User: The target is a DUF1617 family protein from Shouchella clausii.

Target sequence: MQVKIKYAYLNATADLFYQMPARGKRSRHLVRVIKVIDERLKLIDEQKMELIKEHSHLNEDGEPKVIKTEDGEHFDIKDLEAFKKDIDELMNESLVIDGGDYEETLLTVKDILLNTDREFQGKEAVLYNYLCEQFEQC

Starting minibinder: NEDDYFYSIREAFIMKLNIAVRKLFKGLDSVFFVKLRYILNSNPDLSQEELIKLAIKLVKEELKEQEQ

Folding the sequences together gives this model.
Amino acid sequence: MQVKIKYAYLNATADLFYQMPARGKRSRHLVRVIKVIDERLKLIDEQKMELIKEHSHLNEDGEPKVIKTEDGEHFDIKDLEAFKKDIDELMNESLVIDGGDYEETLLTVKDILLNTDREFQGKEAVLYNYLCEQFEQC
Amino acid sequence: NEDDYFYSIREAFIMKLNIAVRKLFKGLDSVFFVKLRYILNSNPDLSQEELIKLAIKLVKEELKEQEQ
């Protein structure tokens, strides 16, 4: 069994799994998936900060320069289209969780996800459907 | 004019704060960091100083709970 989750959805996925009620074995397996997601989110944060630095004008300390506009403060991005492209490429990458040692964990989380009584609406319903599709593709 | 794709100063600060907490405090697990990110992002009106205070408060509460 193998599950793929786009980087763009990882934060919301961790939140959804964190909020799922579970006890005993089911809780342990949810925590294992949350750990895998969090470890990847750490790397993604570092990659995002590096992209910001690469695409920004730098201040005298070598950090991304900040400017004010009528919309507030933001980074002084040299080429916004190039930055958007690199960010989109990063966030369209996927976390891949292979079965192997995670086989029981993925099957347990799939069962939790597909059989929940929790109601979802709006953006959370879109995320829920996406996750169901990813766990069912195995 | 080009506001659709900004990583705002606030978002970048929250990322840096999360990284700093991971480096400075031991004994915190992945469930805590998911909670931390969620709570910090859920408070859009907090200043950078207020976000730091909130993160420290959450760290202290978490470490106290782990003693039980």
């Amino acid at each position: 069994m193998q599950v793929k989750i786009k980087y763009a959805y990882l934060n919301a996925t961790a939140d959804l799994f964190y909020q799922m009620p579970a006890r005993g074995k089911r809780s342990r397996h949810l925590v294992r998936v949350i750990k895998v997601i969090d470890e990847r989110l750490k790397l993604i944060d570092e990659q995002k900060m590096e992209l910001i630095k690469e695409h920004s004008h730098l201040n005298e300390d070598g950090e991304p320069k900040v400017i004010k506009t009528e919309d507030g403060e933001h980074f002084d991005i040299k080429d916004l289209e190039a930055f958007k492209k690199d960010i989109d490429e990063l966030m369209n990458e996927s976390l891949v969780i292979d079965g192997g040692d995670y086989e029981e964990t993925l099957l347990t989380v799939k069962d939790i996800l597909l059989n929940t009584d929790r109601e979802f609406q709006g953006k959370e319903a879109v995320l829920y459907n996406y996750l169901c599709e990813q766990f069912e593709q195995c | 004019n080009e506001d659709d794709y900004f990583y705002s100063i606030r978002e970048a600060f929250i990322m840096k704060l999360n990284i700093a907490v991971r480096k400075l405090f031991k004994g915190l697990d992945s469930v805590f960091f998911v909670k931390l990110r969620y709570i910090l992002n859920s408070n859009p009106d907090l200043s950078q100083e207020e976000l730091i205070k909130l993160a420290i408060k959450l760290v202290k509460e978490e470490l106290k709970e782990q003693e039980q």

Advisor: Every structure and binding effect discussed here is a computed prediction, and none has been measured.

User: What does F6Y+Y38F do?

Advisor: It is predicted to boost binding and becomes the running best. In the binder's opening loop, Phe6 has no stable contact, whereas Tyr6 lies against the target's Phe83 and Ile87, a plausible hydrophobic seat for a ring. On helix 2, Phe38 keeps the tyrosine's contact with target Asp15 and adds Gln19. Binder Lys16 also gains a salt bridge to target Glu63. Either mutation could be responsible.

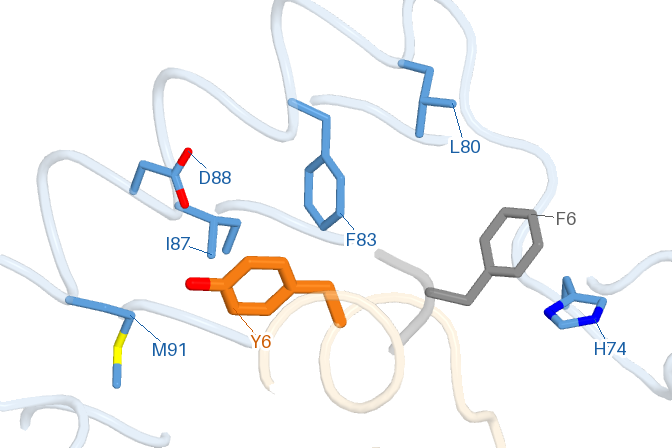
F6Y near target Phe83 and Ile87, with the old side chain in gray, the new one in orange and target residues in blue. Throughout, dashed lines are the polar contacts of just the one model drawn; the text follows the consensus of the predictions, so the two can differ.

User: And I9K+R22A?

Advisor: The calculation strongly disfavors it. On binder helix 1, Ile9 nestles against the target's Val66, Glu73, His74 and Phe75. Lysine forms a salt bridge and a backbone hydrogen bond with Glu73 but leaves His74 and Phe75. Ala22 gives up the arginine's salt bridge to target Asp38 and only grazes Lys42. The new polar bonds apparently cannot repay these losses.

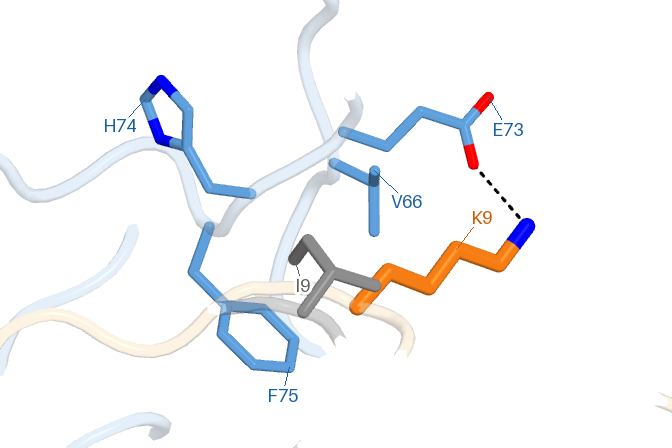
I9K beside target Val66, Glu73, His74 and Phe75.

User: How does D4Y+A55G fare?

Advisor: This is a predicted gain, and both mutations are carried forward. Neither binder position 4, in the loop, nor 55, on helix 3, holds a stable target contact before or after. Binder Tyr6 even loses target Phe83, and binder Val34 loses target Ile34, so the contacts do not explain the result.

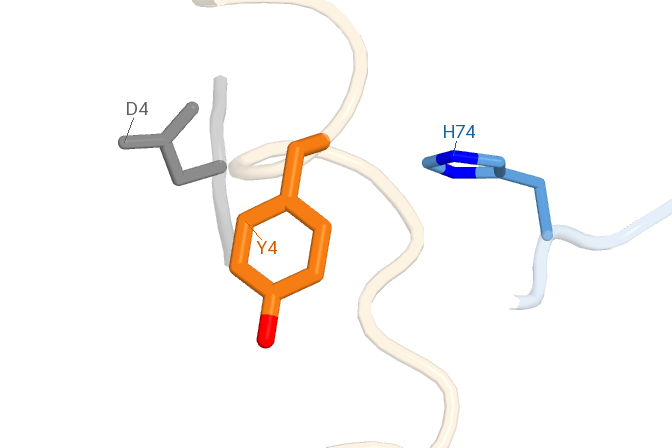
D4Y, with target His74 drawn.

User: What about D3E+A12R+S30D+F38Q?

Advisor: A large predicted loss, with no reliable binding pose. In the running best, binder Ala12 sits against target Phe75, Ser30 hydrogen-bonds to target Asp38, and Phe38 covers target Asp15 and Gln19, while position 3 is free. Arginine may crowd the first site, aspartate may repel Asp38, and glutamine removes a ring, but their effects cannot be separated.

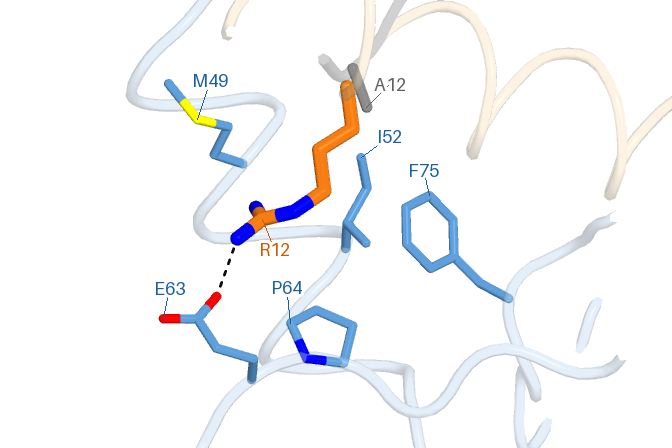
A12R among target Met49, Ile52 and Phe75.

User: What happens with D3A+Y7V+K16R+N18R?

Advisor: The calculation favors it, making it the running best. Binder Asn18, on helix 1, only brushes target Asp45, whereas Arg18 forms a salt bridge with Asp38. In the loop, Val7 trades the tyrosine's contacts with target Phe75 and Phe83 for Ile52. Arg16 rests on target Met49 as lysine did, and position 3 stays free. Binder Arg37 switches its salt bridge from target Asp45 to Asp15. Extra positive charge plausibly suits this acidic surface, though no mutation is isolated.

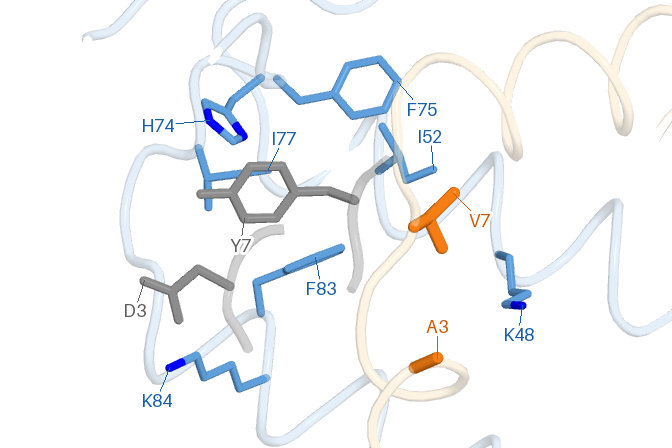
Y7V and D3A, with target Ile52, Phe75 and Phe83 among the residues drawn.

User: And Y4L+Y6D+S30E+F38Y?

Advisor: These are predicted to diminish binding. Binder Tyr6 by now packs against target Lys84 and hydrogen-bonds to it, while aspartate hardly reaches it. Glu30 loses serine's hydrogen bond to target Asp38 and brings a negative charge close to Glu39. Leu4 drops the tyrosine's faint contacts. Tyr38 adds a hydrogen bond to target Gln19, but the lost loop contact and the charge repulsion may outweigh it.

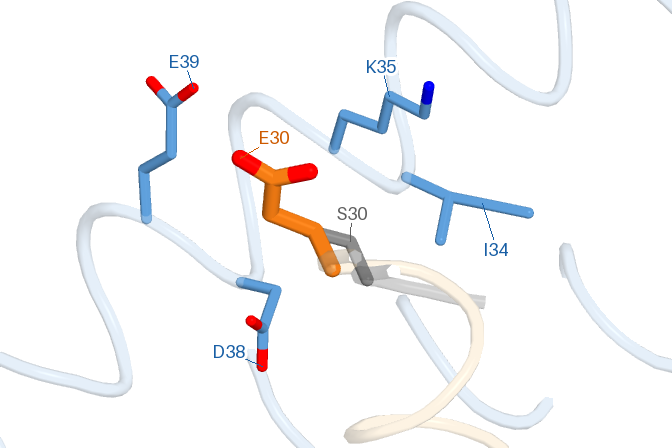
S30E near target Lys35, Asp38 and Glu39.

User: How about A12P+I19E?

Advisor: The pair is heavily disfavored by the calculation. Binder Pro12 adds target Met49 and Ile52 to alanine's contact with Phe75, but proline lacks the backbone NH that helices use and may distort helix 1. Glu19 loses isoleucine's light touch on target Glu46 and Met49 and puts an acid near an acidic surface. New backbone hydrogen bonds to target Glu73 and Phe75 do not rescue it.

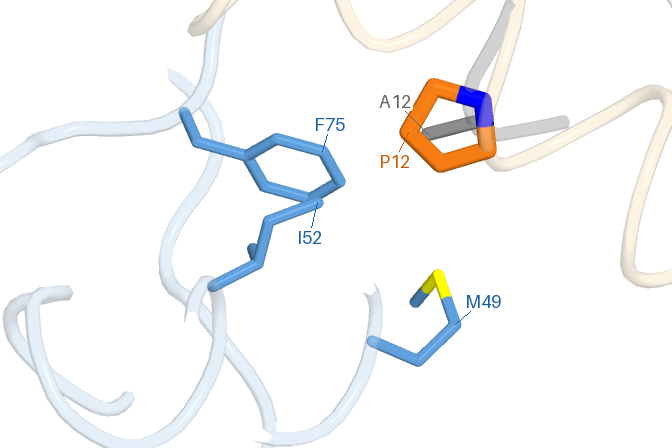
A12P beside target Met49, Ile52 and Phe75.

User: What does M15F+F33V+R37E+F38I give?

Advisor: Predicted binding falls sharply, and no dependable pose emerges. Binder Arg37 normally hydrogen-bonds to target Asn11 and pairs with Asp15, so reversing its charge is a likely culprit. A rigid ring may also fit poorly where binder Met15 lies along target Asp45, Lys48 and Met49. The other mutations remove helix 2 rings: Phe33, which skims target Asp38, and Phe38, which covers Asp15, Tyr18 and Gln19.

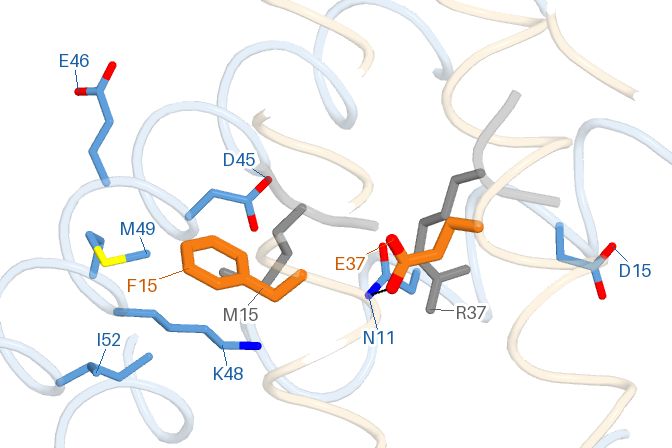
M15F and R37E, with target Asn11, Asp15, Asp45, Lys48 and Met49.

User: And R16L+R37L?

Advisor: The predicted loss is large. Binder Leu16 retains the contact with target Met49. Leu37 still touches target Asn11 but can make neither arginine's hydrogen bond to it nor the salt bridge to Asp15. Binder Val31 also slips off target Tyr18. The lost polar bonds are the likeliest cause, although both mutations remove positive charge.

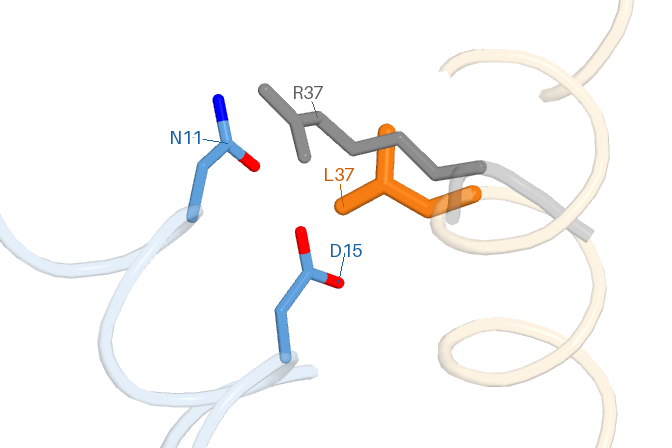
R37L next to target Asn11 and Asp15.

User: What about I9F+F38N?

Advisor: It is predicted to diminish binding greatly. Binder Phe9 keeps target Val66, Glu73 and Phe75 and adds a backbone hydrogen bond to Glu73, but loses His74. Binder Asn38 offers a hydrogen bond to target Asp15 in place of the ring's packing across Asp15, Tyr18 and Gln19. Close surface fit seems to matter more here than added hydrogen bonds.

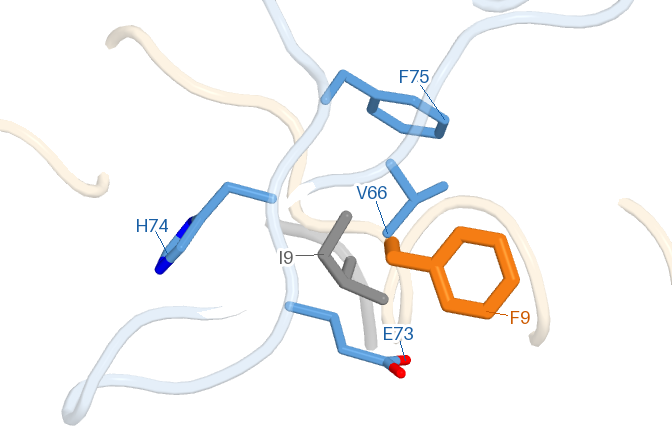
I9F against target Val66, Glu73, His74 and Phe75.

User: How does Y4H+I19T+V34L+K35I do?

Advisor: The calculation strongly disfavors it and finds no convincing pose. Binder Tyr4 and Ile19 make only glancing contacts, which directs suspicion toward helix 2. There, Val34 fits against target Ala14 and Tyr18, and binder Lys35 also leans on Tyr18. Leucine may be too long for valine's place, and isoleucine may lack lysine's reach.

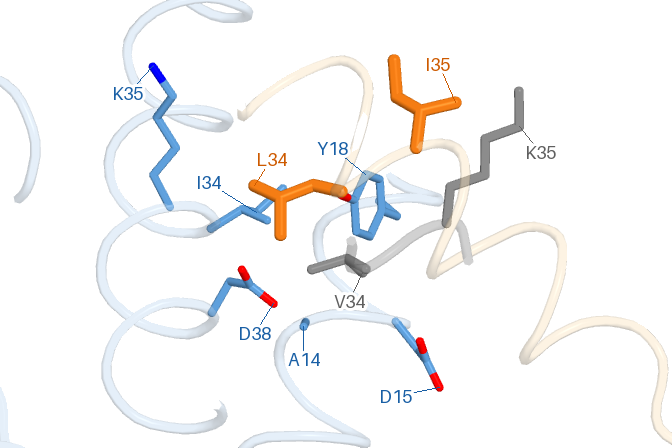
V34L and K35I near target Ala14 and Tyr18.

User: And V7I+M15R+R16L+S30Y?

Advisor: A steep predicted loss, with no trustworthy pose. Binder Arg15 would put a positive charge near target Lys48, and Tyr30 a bulky ring where serine fits against target Lys35 and Asp38. Either could disrupt the interface. Ile7 and Leu16 alter the binder's contacts with target Ile52 and Met49, respectively, and may contribute too.

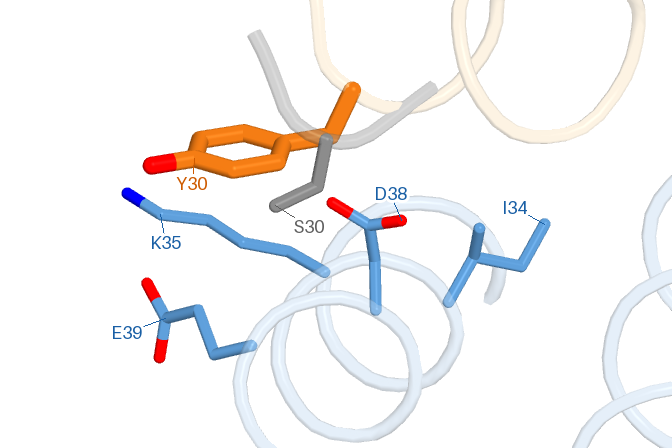
S30Y beside target Ile34, Lys35, Asp38 and Glu39.

User: What comes of N1D+Y4M+R22V+F33N?

Advisor: Binding is predicted to drop substantially. Binder Val22 still touches target Lys42 but forfeits the salt bridge to Asp38. Binder Asn33 gains a hydrogen bond to that aspartate, apparently too little to compensate. Loop positions 1 and 4 lose only faint contacts. Together with the earlier R22A variant, this suggests that Arg22's charge matters.

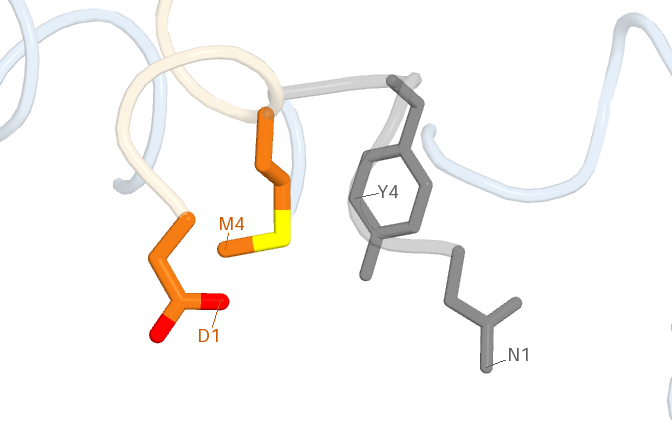
Y4M and N1D, with the old binder laid onto the new pose and no target residue close enough to draw.

User: What about S8P+R37L?

Advisor: It is disfavored by the calculation. Binder Pro8, in the loop, loses serine's slight contact with target Phe75. Leu37 again gives up the hydrogen bond to target Asn11 and the salt bridge to Asp15. The loss is milder than with R16L+R37L, perhaps because Arg16 remains, or because binder Tyr6 gains packing on target Ile87 and a hydrogen bond to Asp88.

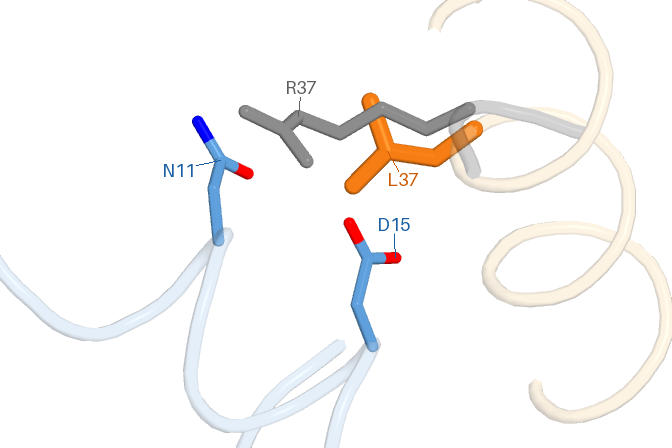
R37L, with target Asn11 and Asp15.

User: And M15I+L17I+F33M+K64E?

Advisor: The set is predicted to boost binding and becomes the running best. Binder Ile15 keeps target Asp45 and Met49 while releasing Lys48, and binder Ala12 now reaches Met49 too. Met33 skims target Asp38 as phenylalanine did, and binder positions 17 and 64 have no stable contact either way. Helix 1 may settle more snugly, but the contacts single out no cause.

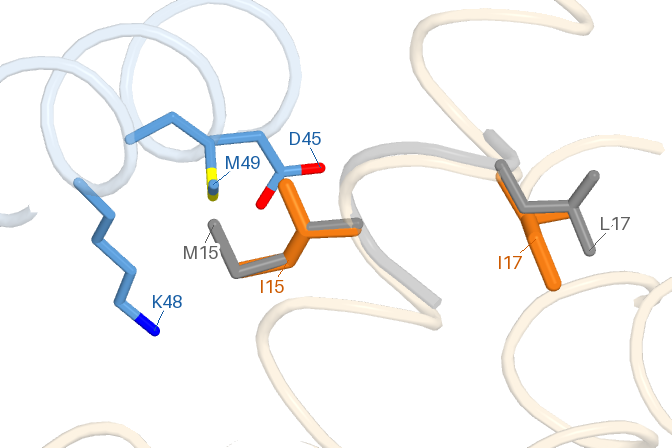
M15I and L17I, with target Asp45, Lys48 and Met49.

User: How does Y5F+Y6W+I9T+A12K turn out?

Advisor: The calculation disfavors it by a wide margin. Binder Thr9 keeps only target Glu73, abandoning Val66, His74 and Phe75. Lys12 holds target Phe75 but loses Met49, and binder Val7 moves from target Ile52 to Phe83. In the loop, Phe5 picks up target Asp71, and Trp6 adds Phe83 to Lys84. These additions seem unable to replace the hydrophobic packing of helix 1.

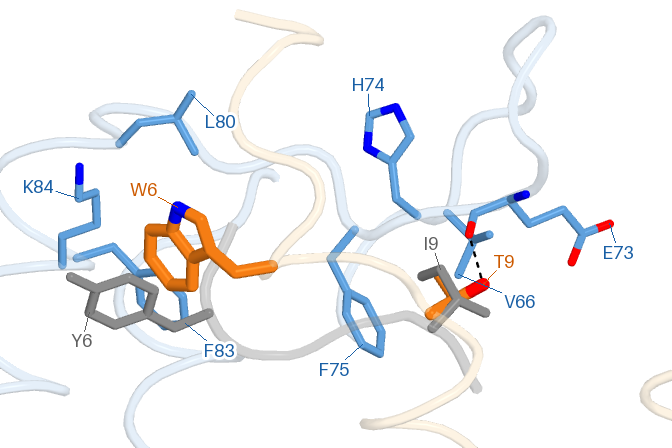
I9T and Y6W, with target Val66, Glu73, His74, Phe75, Phe83 and Lys84.

User: And I15H+I19K+V34K+F38Y?

Advisor: This is a large predicted loss, with no credible pose. Binder Lys34 would force a long, charged chain into valine's place against target Ala14 and Tyr18. His15 and Lys19 make the binder face near target Met49 more polar, and Tyr38 adds a hydroxyl near target Asp15 and Gln19. Tyrosine is compatible with a pose in the starting design, so the other mutations are more suspect.

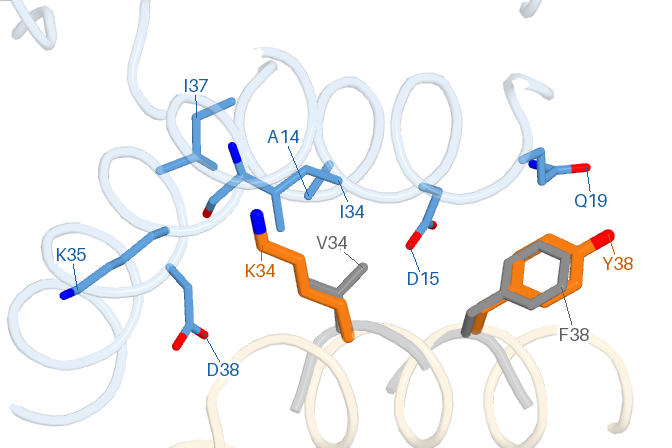
V34K and F38Y near target Ala14, Asp15 and Gln19, with the variant laid onto the earlier design's pose.

User: Which design is best overall, and what does this target want?

Advisor: The best combines F6Y+Y38F, D4Y+A55G, D3A+Y7V+K16R+N18R and M15I+L17I+F33M+K64E. It is strongly favored over the start, with a confidently predicted interface.

Final sequence: NEAYYYVSIREAFIIRIRIAVRKLFKGLDSVFMVKLRFILNSNPDLSQEELIKLGIKLVKEELEEQEQ

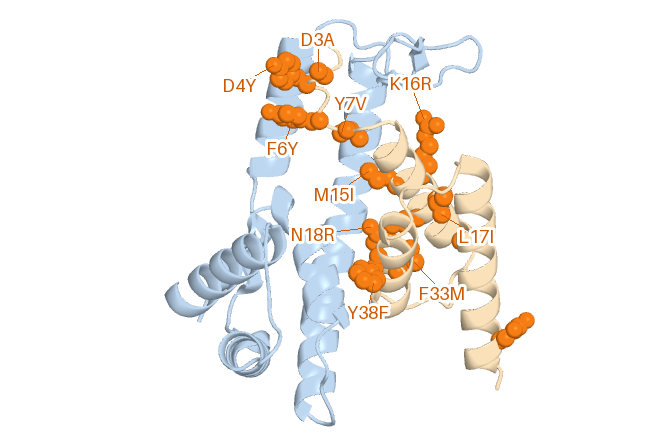
The final complex, with the target pale blue, the binder pale orange and side chains that differ from the start as orange spheres.

The predictions favor compact hydrophobic side chains on helix 1 and the loop before it: binder Ile9 against target Val66, Glu73, His74 and Phe75, Ala12 against Met49 and Phe75, Ile15 against Asp45 and Met49, and Val7 against Ile52. Binder Tyr6 rests on target Lys84.

They also favor arginines facing the target's acids: binder Arg16 with Glu63, Arg18 with Asp38 and Asp45, Arg22 with Asp38, and Arg37 with Asp15 and neighboring Asn11. Binder Glu11 complements target Lys48.

On helix 2, the favored design keeps a small hydrogen-bonding Ser30 at target Asp38, binder Val31, Val34 and Lys35 around target Tyr18, and the Phe38 ring over target Asp15 and Gln19.

Since mutations always come in groups, each preference is an inference. The predictions argue against removing Arg22 or Arg37, replacing Ile9, enlarging positions 12 or 34, putting an acid or a large ring at 30, and giving up the aromatic ring at 38.